# Shaping a nanobody against LSm3

The target is the U6 snRNA-associated Sm-like protein LSm3 from Saccharomycetales.

Target sequence: MSTIQAEQQQDQQPLDLIRFQLDEYVLVKLRGARELKGKLQGYDSHCNMVLSDAEETIYTSNEDDDSENTSEEPIVKKTAMVFVRGDSVILISPIQ

Starting nanobody, numbered sequentially along the chain: QVQLVESGGGLVQAGGSLRLSCAASERLSNFLYHGWFRQAPGKEREFVAAISSTGKSTDYADSVKGRFTISRDNNKNTISLQMNSLKPEDTAVYYCAAAEEGLFKSLEEEYDHWGQGTQVTVSS

Here is the predicted structure of the unmutated complex.
Amino acid sequence: MSTIQAEQQQDQQPLDLIRFQLDEYVLVKLRGARELKGKLQGYDSHCNMVLSDAEETIYTSNEDDDSENTSEEPIVKKTAMVFVRGDSVILISPIQ
Amino acid sequence: QVQLVESGGGLVQAGGSLRLSCAASERLSNFLYHGWFRQAPGKEREFVAAISSTGKSTDYADSVKGRFTISRDNNKNTISLQMNSLKPEDTAVYYCAAAEEGLFKSLEEEYDHWGQGTQVTVSS
Repeated sequence: MSTIQAEQQQDQQPLDLIRFQLDEYVLVKLRGARELKGKLQGYDSHCNMVLSDAEETIYTSNEDDDSENTSEEPIVKKTAMVFVRGDSVILISPIQ
Repeated sequence: QVQLVESGGGLVQAGGSLRLSCAASERLSNFLYHGWFRQAPGKEREFVAAISSTGKSTDYADSVKGRFTISRDNNKNTISLQMNSLKPEDTAVYYCAAAEEGLFKSLEEEYDHWGQGTQVTVSS
């Protein structure tokens, strides 16, 4: 019983933070140098989320030699709705 | 145990209006969202409307958009469905439901608690 409760408590810590953000625009940092901004529409106990009015930013590294020594602009994608797997989330924060 | 009790159903002429209410035994803020579903005879239960716990987000089935309005009253601990411009096709048992968590408000399987339903009959 204690092991099950400890696991449930650990699984629910991100859920407490997410609950405060329902219906608010959030920044979600994902693995792979990706970020999402969107309105939090729903979530579950595994921290899976649905965002609406979403904007994904994908940061790319510049591998080119020193000829121009410039960074590429990030790729920005807009999506009306996106599902986010909880295991891909690094952090969630309010915007502003 | 969470209890949801619908009221306000009845017989109404086409073009008329009805207001359904759903009384909840617990605070509305204990849940992520509430919804209304309906089931006509011989058909599967279908989504009608949903509202988030904050009241800021609502969803409607296409068949009822512009005619139905879902709302919540934290003081009375009720969820309401205002139904205007009713059609015979709206005849069904209407169920109030609540979800403790979920990804999509329109998915029936996301809802953990259900009322017993109230009959709405729209005649020509």

Every structure and every effect on binding described here is computed, not measured.

## The binding loops and the target's helix and strands

The first design changes the binder from S to W at position 53, in CDR2, and F to Y at position 104, in CDR3. S53 only grazes target L22, while F104 rests on target V50 and M81. If you make both replacements, predicted binding goes up, and this design becomes the template for further changes.

W53 lies against target R19, F20 and L22 and hydrogen-bonds to the R19 backbone, whereas Y104 keeps only target V50. The indole, offering both a broad face and a hydrogen-bond donor, plausibly suits this helical patch, but neither replacement is tested alone.

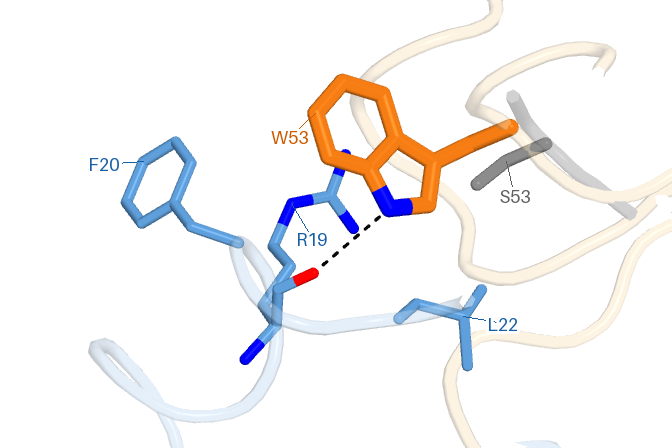
S to W at position 53 beside target R19, F20 and L22, with the old side chain gray, the new one orange and target residues blue. Each close-up shows one of several predicted models, with close polar atoms joined by dashes; the text goes by what most predictions agree on, which may be fewer bonds.

Next come N to W at position 30, in CDR1, and G to V at position 102, in CDR3. N30 brushes target R19, and G102 shares a backbone hydrogen bond with target Y43. Predicted binding with this pair worsens, so the template stands. W30 still only brushes R19, and V102 keeps the backbone bond. The contacts do not explain the loss, though a branched valine might strain the loop.

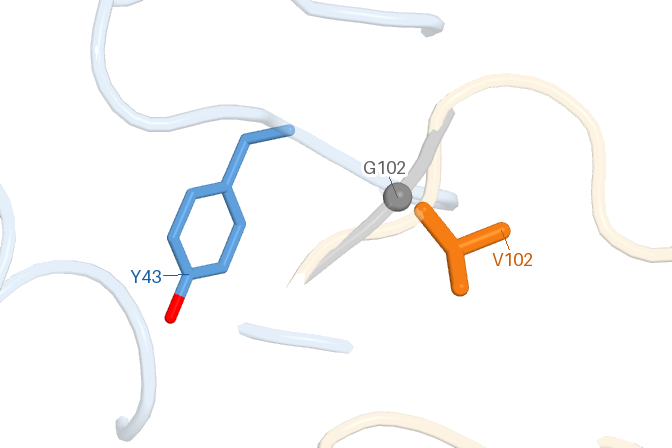
G to V at position 102 beside target Y43.

Now take S to I at position 29, T to V at 54, L to M at 103 and Y to D at 104. The S29 backbone hydrogen-bonds to target R19, and T54 to target D23. L103 nestles among target Y43, N48, M49, V50 and F83, with Y104 also on V50. The complex is likely far looser than with the template. No reliable binding position emerges, perhaps because a hydroxyl is lost beside target D23 and a charge arrives beside nonpolar V50.

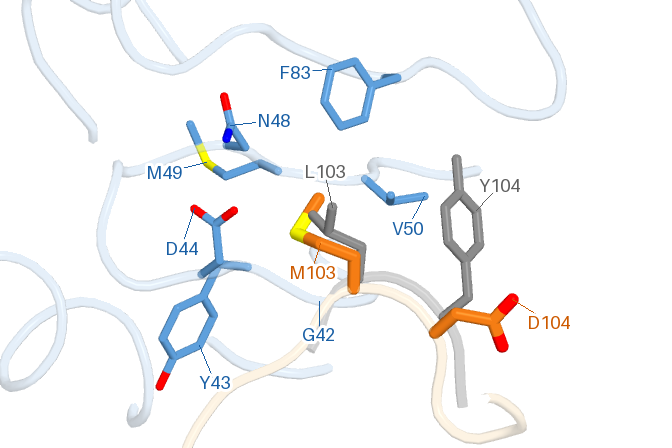
L to M at position 103 and Y to D at 104, near target Y43, V50 and F83.

## The surface around target L22, D23 and Q41

Consider Y to F at position 33, where the CDR1 tyrosine has no lasting target contact. Benchmarked against the template, this variant ranks higher for predicted binding and takes its place. F33 lightly touches target L22, Q41 and G42, and the binder's F31 backbone gains a hydrogen bond to target R19. Only a hydroxyl has gone, which suggests that a plain ring settles more easily at this edge of the interface.

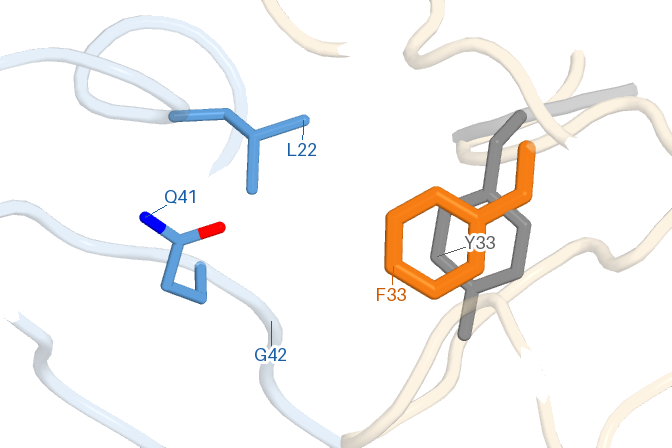
Y to F at position 33 beside target L22, Q41 and G42.

The next design pairs S to K at position 52 with Y to V at 104. S52 hydrogen-bonds to target D23, and Y104 leans on target V50. If you make these replacements, predicted binding drops sharply. K52 forms a salt bridge with target D23, hydrogen-bonds to Q41 and touches L22, but V104 has no stable partner and binder W53 loses its contact with L22. The new polar bonds may not repay the lost nonpolar packing.

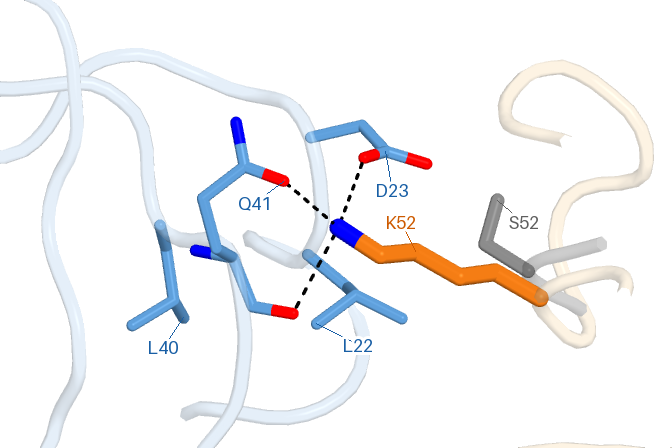
S to K at position 52 among target L22, D23, L40 and Q41.

Another design combines S to G at position 29, L to P at 32, S to G at 52 and Y to E at 104. The serines bond to target R19 and D23 respectively, L32 lies against target L22 and Y43, and Y104 meets target V50. Modelled binding worsens greatly, with no dependable placement of the nanobody. Glycine and proline may disturb the loop shapes, and glutamate is a poor chemical match for valine.

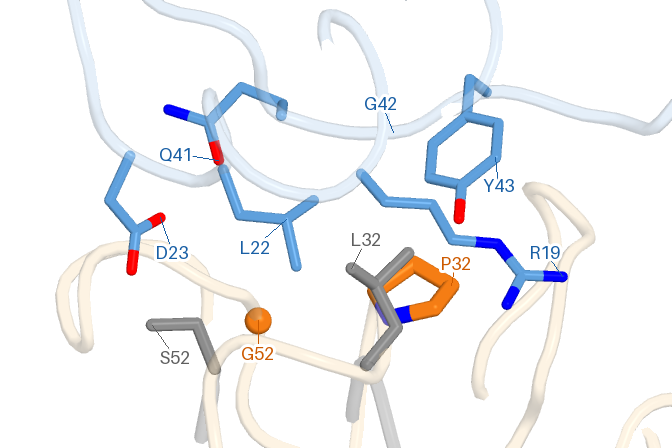
L to P at position 32 and S to G at 52, near target L22, D23 and Y43.

Within CDR1, try F to N at position 31 and L to K at 32. F31 bonds through its backbone to target R19, while L32 contacts target L22 and Y43. The complex is expected to be much looser than with the template. Its geometry is uncertain, but burying a lysine charge against those largely nonpolar side chains could be costly, as could losing the ring at 31.

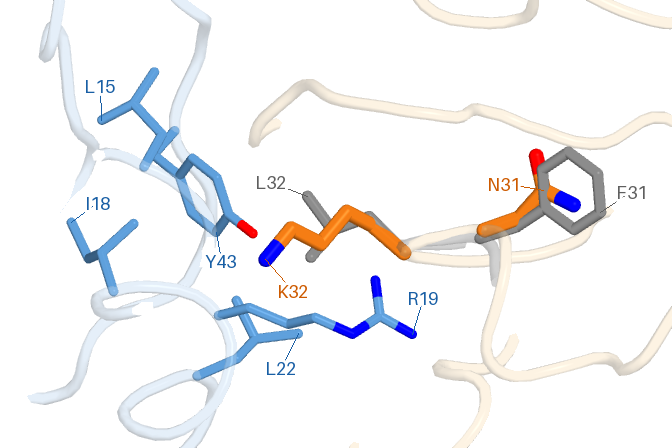
L to K at position 32 and F to N at 31, laid onto the earlier design's pose near target R19, L22 and Y43.

## CDR3 and the patch around target Y43 and F83

This design makes F to W at position 31, S to R at 52, S to N at 57 and L to S at 103. F31 and S52 bond to target R19 and D23 respectively, S57 skims target D23 and Q41, and L103 covers the patch around target Y43 and F83. Against the template, the variant ranks far lower for predicted binding. Its contacts cannot be assigned with confidence. A small polar serine would probably leave the patch uncovered, although the other replacements may contribute.

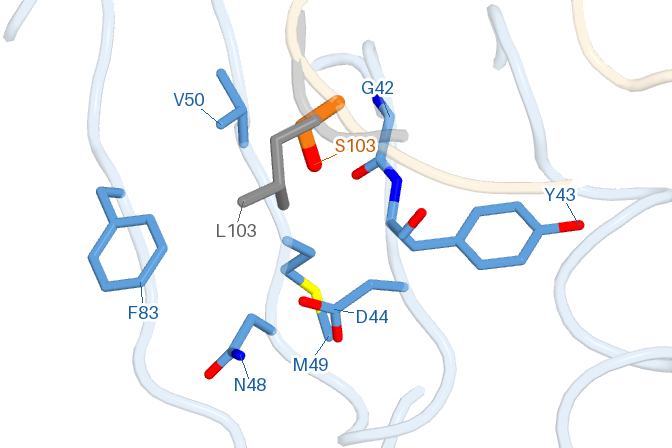
L to S at position 103, laid onto the earlier design's pose among target Y43, M49, V50 and F83.

Now change only L to Y at position 103, where leucine touches target Y43, N48, M49, V50 and F83. If you make this replacement, predicted binding goes down. Y103 keeps all those partners and adds a hydrogen bond to target D44, while binder E101 stops pressing against target S45. The larger ring may fit less comfortably and shift its neighbors, so added contacts need not mean a better interface.

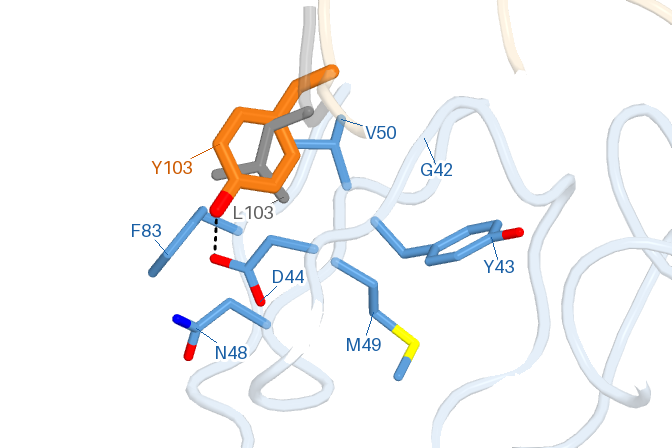
L to Y at position 103 among target Y43, D44, M49, V50 and F83.

## CDR1 and its neighboring loops

The next replacements are L to I at position 28, S to D at 29, N to S at 30 and E to R at 108. L28 and E108 make no sustained target contact, the S29 backbone bonds to target R19, and N30 grazes that arginine. Predicted binding improves, and this becomes the template.

The new residues repeat the old contacts, and binder T54 loses some packing against target D23, so contacts do not explain the gain. An acidic D29 may favor the positive R19 nearby, but no single replacement can be credited.

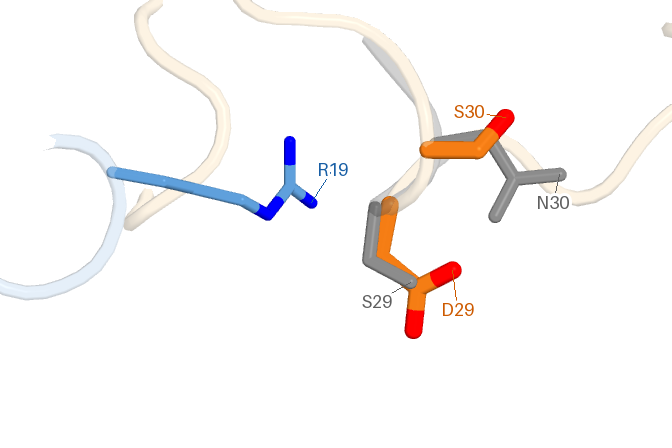
S to D at position 29 and N to S at 30, beside target R19.

From here, make S to N at position 30, F to W at 33, Y to F at 104 and R to A at 108. S30 brushes target R19, F33 skims target L22, Q41 and G42, Y104 rests on target V50, and R108 has no steady partner. The complex is likely looser than with the template. W33 presses against target G42, while the other positions keep their pattern. The indole may be too bulky here, though its effect is not isolated.

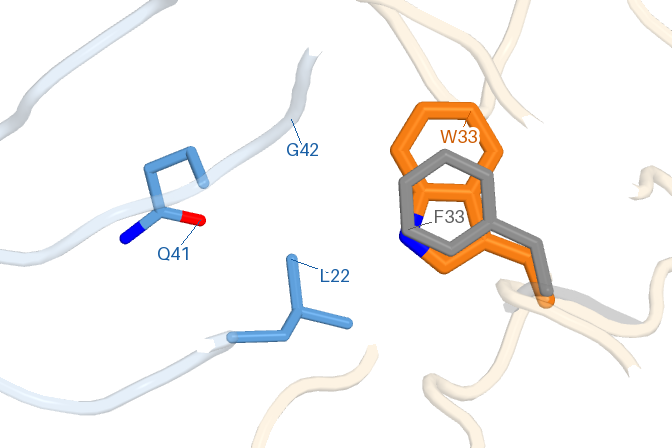
F to W at position 33 near target L22, Q41 and G42, with the old binder laid onto the new pose.

A single replacement, L to A at position 32, shortens the side chain touching target L22 and Y43. The variant ranks about level with the template for predicted binding, and leucine is retained. A32 keeps Y43, while binder F33 now packs against L22. That neighbor may compensate for the missing bulk.

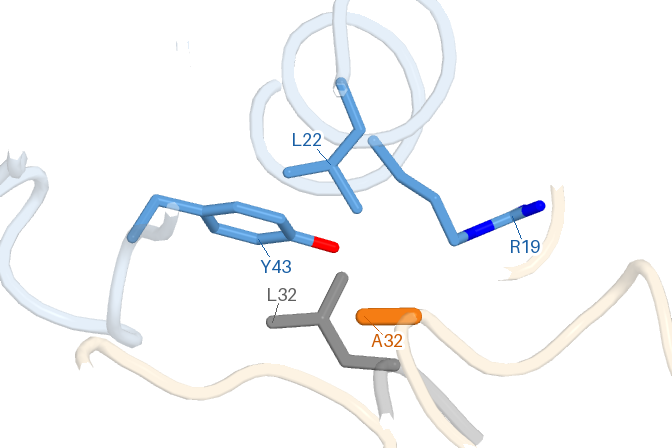
L to A at position 32 near target R19, L22 and Y43.

Next are L to F at position 32, F to I at 33, L to F at 103 and Y to A at 104. L32 and F33 sit by target L22, L103 covers the patch around target F83, and Y104 meets target V50. If you make these changes, predicted binding falls steeply, and no trustworthy arrangement of the complex appears. All the new side chains are nonpolar, which suggests that shape matters as well as hydrophobicity.

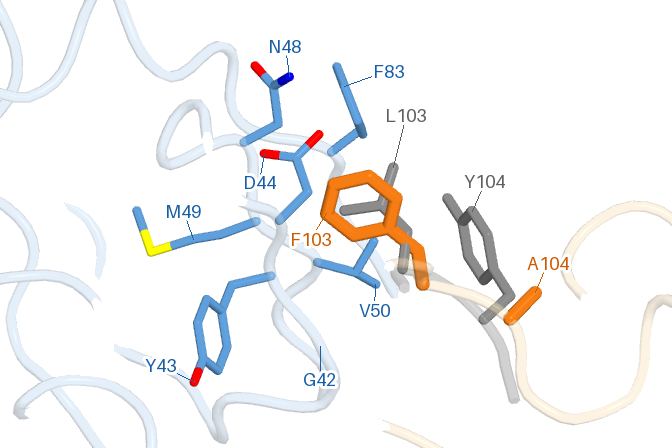
L to F at position 103 and Y to A at 104, near target Y43, V50 and F83.

Another design carries F to I at position 31, L to F at 32, S to N at 52 and S to H at 57. In this template F31 only grazes target R19, L32 touches target L22 and Y43, S52 bonds to target D23, and S57 skims D23 and Q41. Computed binding worsens markedly. The binding position is unresolved, so crowding by the larger residues at 32, 52 and 57 is only a possible cause.

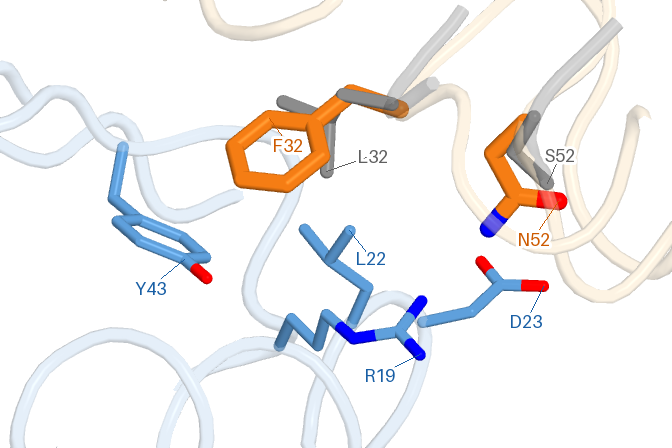
L to F at position 32 and S to N at 52, near target L22, D23 and Y43.

Now restore several starting residues: I to L at position 28, S to N at 30, F to Y at 33 and Y to F at 104. I28 has no regular partner, S30 brushes target R19, F33 lightly meets target L22, Q41 and G42, and Y104 contacts target V50. The complex is predicted to be far looser than with the template. Y33 hydrogen-bonds to the target's Q41 backbone, and the other positions keep their contacts. These contacts leave the drop unexplained, though it agrees with the earlier preference for phenylalanine at 33.

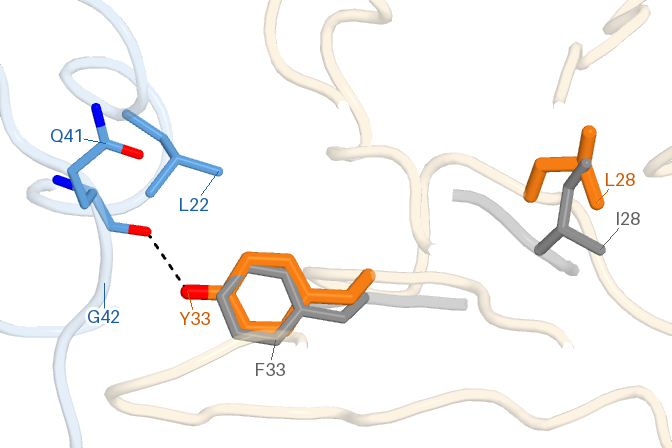
F to Y at position 33 and I to L at 28, with target L22, Q41 and G42.

## The contacts of CDR2 and CDR3

Consider S to N at position 52, K to P at 56, G to N at 102 and Y to F at 104. S52 bonds to target D23, while K56 lies against D23 and forms a salt bridge with target E24. G102 pairs with the target's Y43 backbone, and Y104 touches target V50. Compared with the template, this variant ranks far lower for predicted binding and cannot be placed reliably. Proline removes the charge facing E24, and replacing glycine may also distort CDR3.

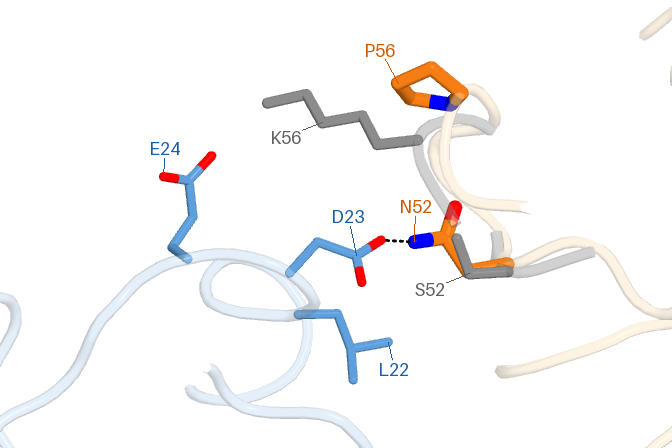
S to N at position 52 and K to P at 56, beside target L22, D23 and E24.

The next design has D to Y at position 29, F to E at 31, W to F at 53 and Y to F at 104. D29 bonds through its backbone to target R19, which F31 grazes. W53 spans target R19, F20 and L22, and Y104 meets target V50. Predicted binding worsens. Y29 loses its hold on the target, and F53 gives up both F20 and the hydrogen bond to the R19 backbone, while contacts at 31 and 104 persist. A weaker grip on the helix is a plausible reason.

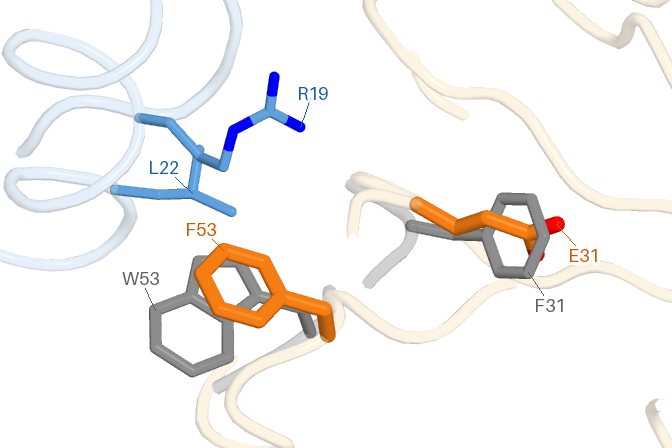
W to F at position 53 and F to E at 31 near target R19 and L22, with the old binder laid onto the new pose.

Take D to H at position 29 with L to P at 103. The D29 backbone bonds to target R19, and L103 touches target Y43, N48, M49, V50 and F83. The complex is likely much looser than with the template. H29 preserves the backbone bond, but P103 no longer reaches Y43 or V50. Proline's short, rigid ring may be responsible, although the lost charge at 29 could also matter.

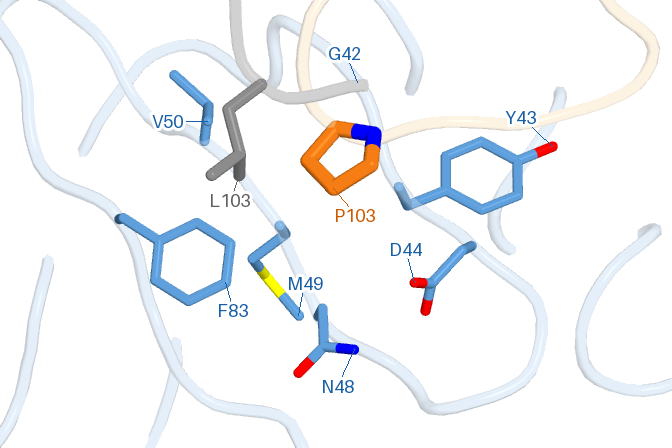
L to P at position 103 among target Y43, N48, M49, V50 and F83.

## The interface as a whole

The best design is the standing template, which carries I28, D29, S30, F33, W53, Y104 and R108. Its predicted binding is far better than that of the starting nanobody, and its interface is modelled with confidence.

Final sequence: QVQLVESGGGLVQAGGSLRLSCAASERIDSFLFHGWFRQAPGKEREFVAAISWTGKSTDYADSVKGRFTISRDNNKNTISLQMNSLKPEDTAVYYCAAAEEGLYKSLREEYDHWGQGTQVTVSS

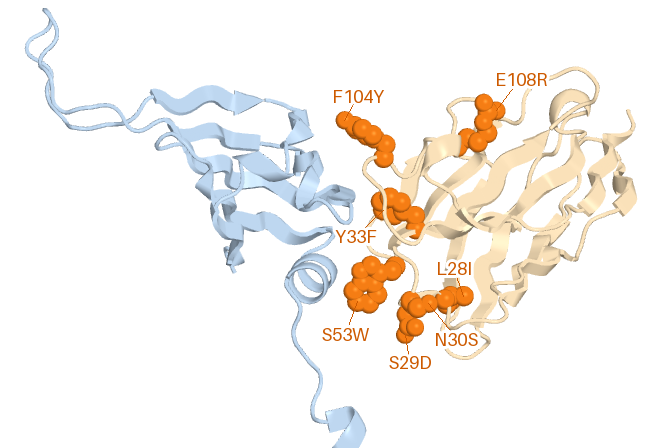
The whole final complex, with the target pale blue, the binder pale orange and side chains that differ from the start as orange spheres.

The predictions favor a binder with well-fitted nonpolar contacts. Leucine at 103 suits the patch around target Y43 and F83 better than tyrosine, and phenylalanine beats tyrosine at 33. Position 32 accepts leucine or alanine against target Y43. On the less direct evidence of combined replacements, the predictions also favor tryptophan at 53 against target R19, F20 and L22, tyrosine at 104 on target V50, and aspartate at 29 near target R19.

The favored designs keep a polar network as well: small hydroxyl side chains at 52 and 54 for target D23, lysine at 56 for target E24, glutamate at 101 for target S45, and glycine at 102 against the target's Y43 backbone. The predictions argue against prolines in these contact loops, charges at 32 or 104, larger residues at 52 and small ones at 103 or 104, although each was tried only alongside other replacements.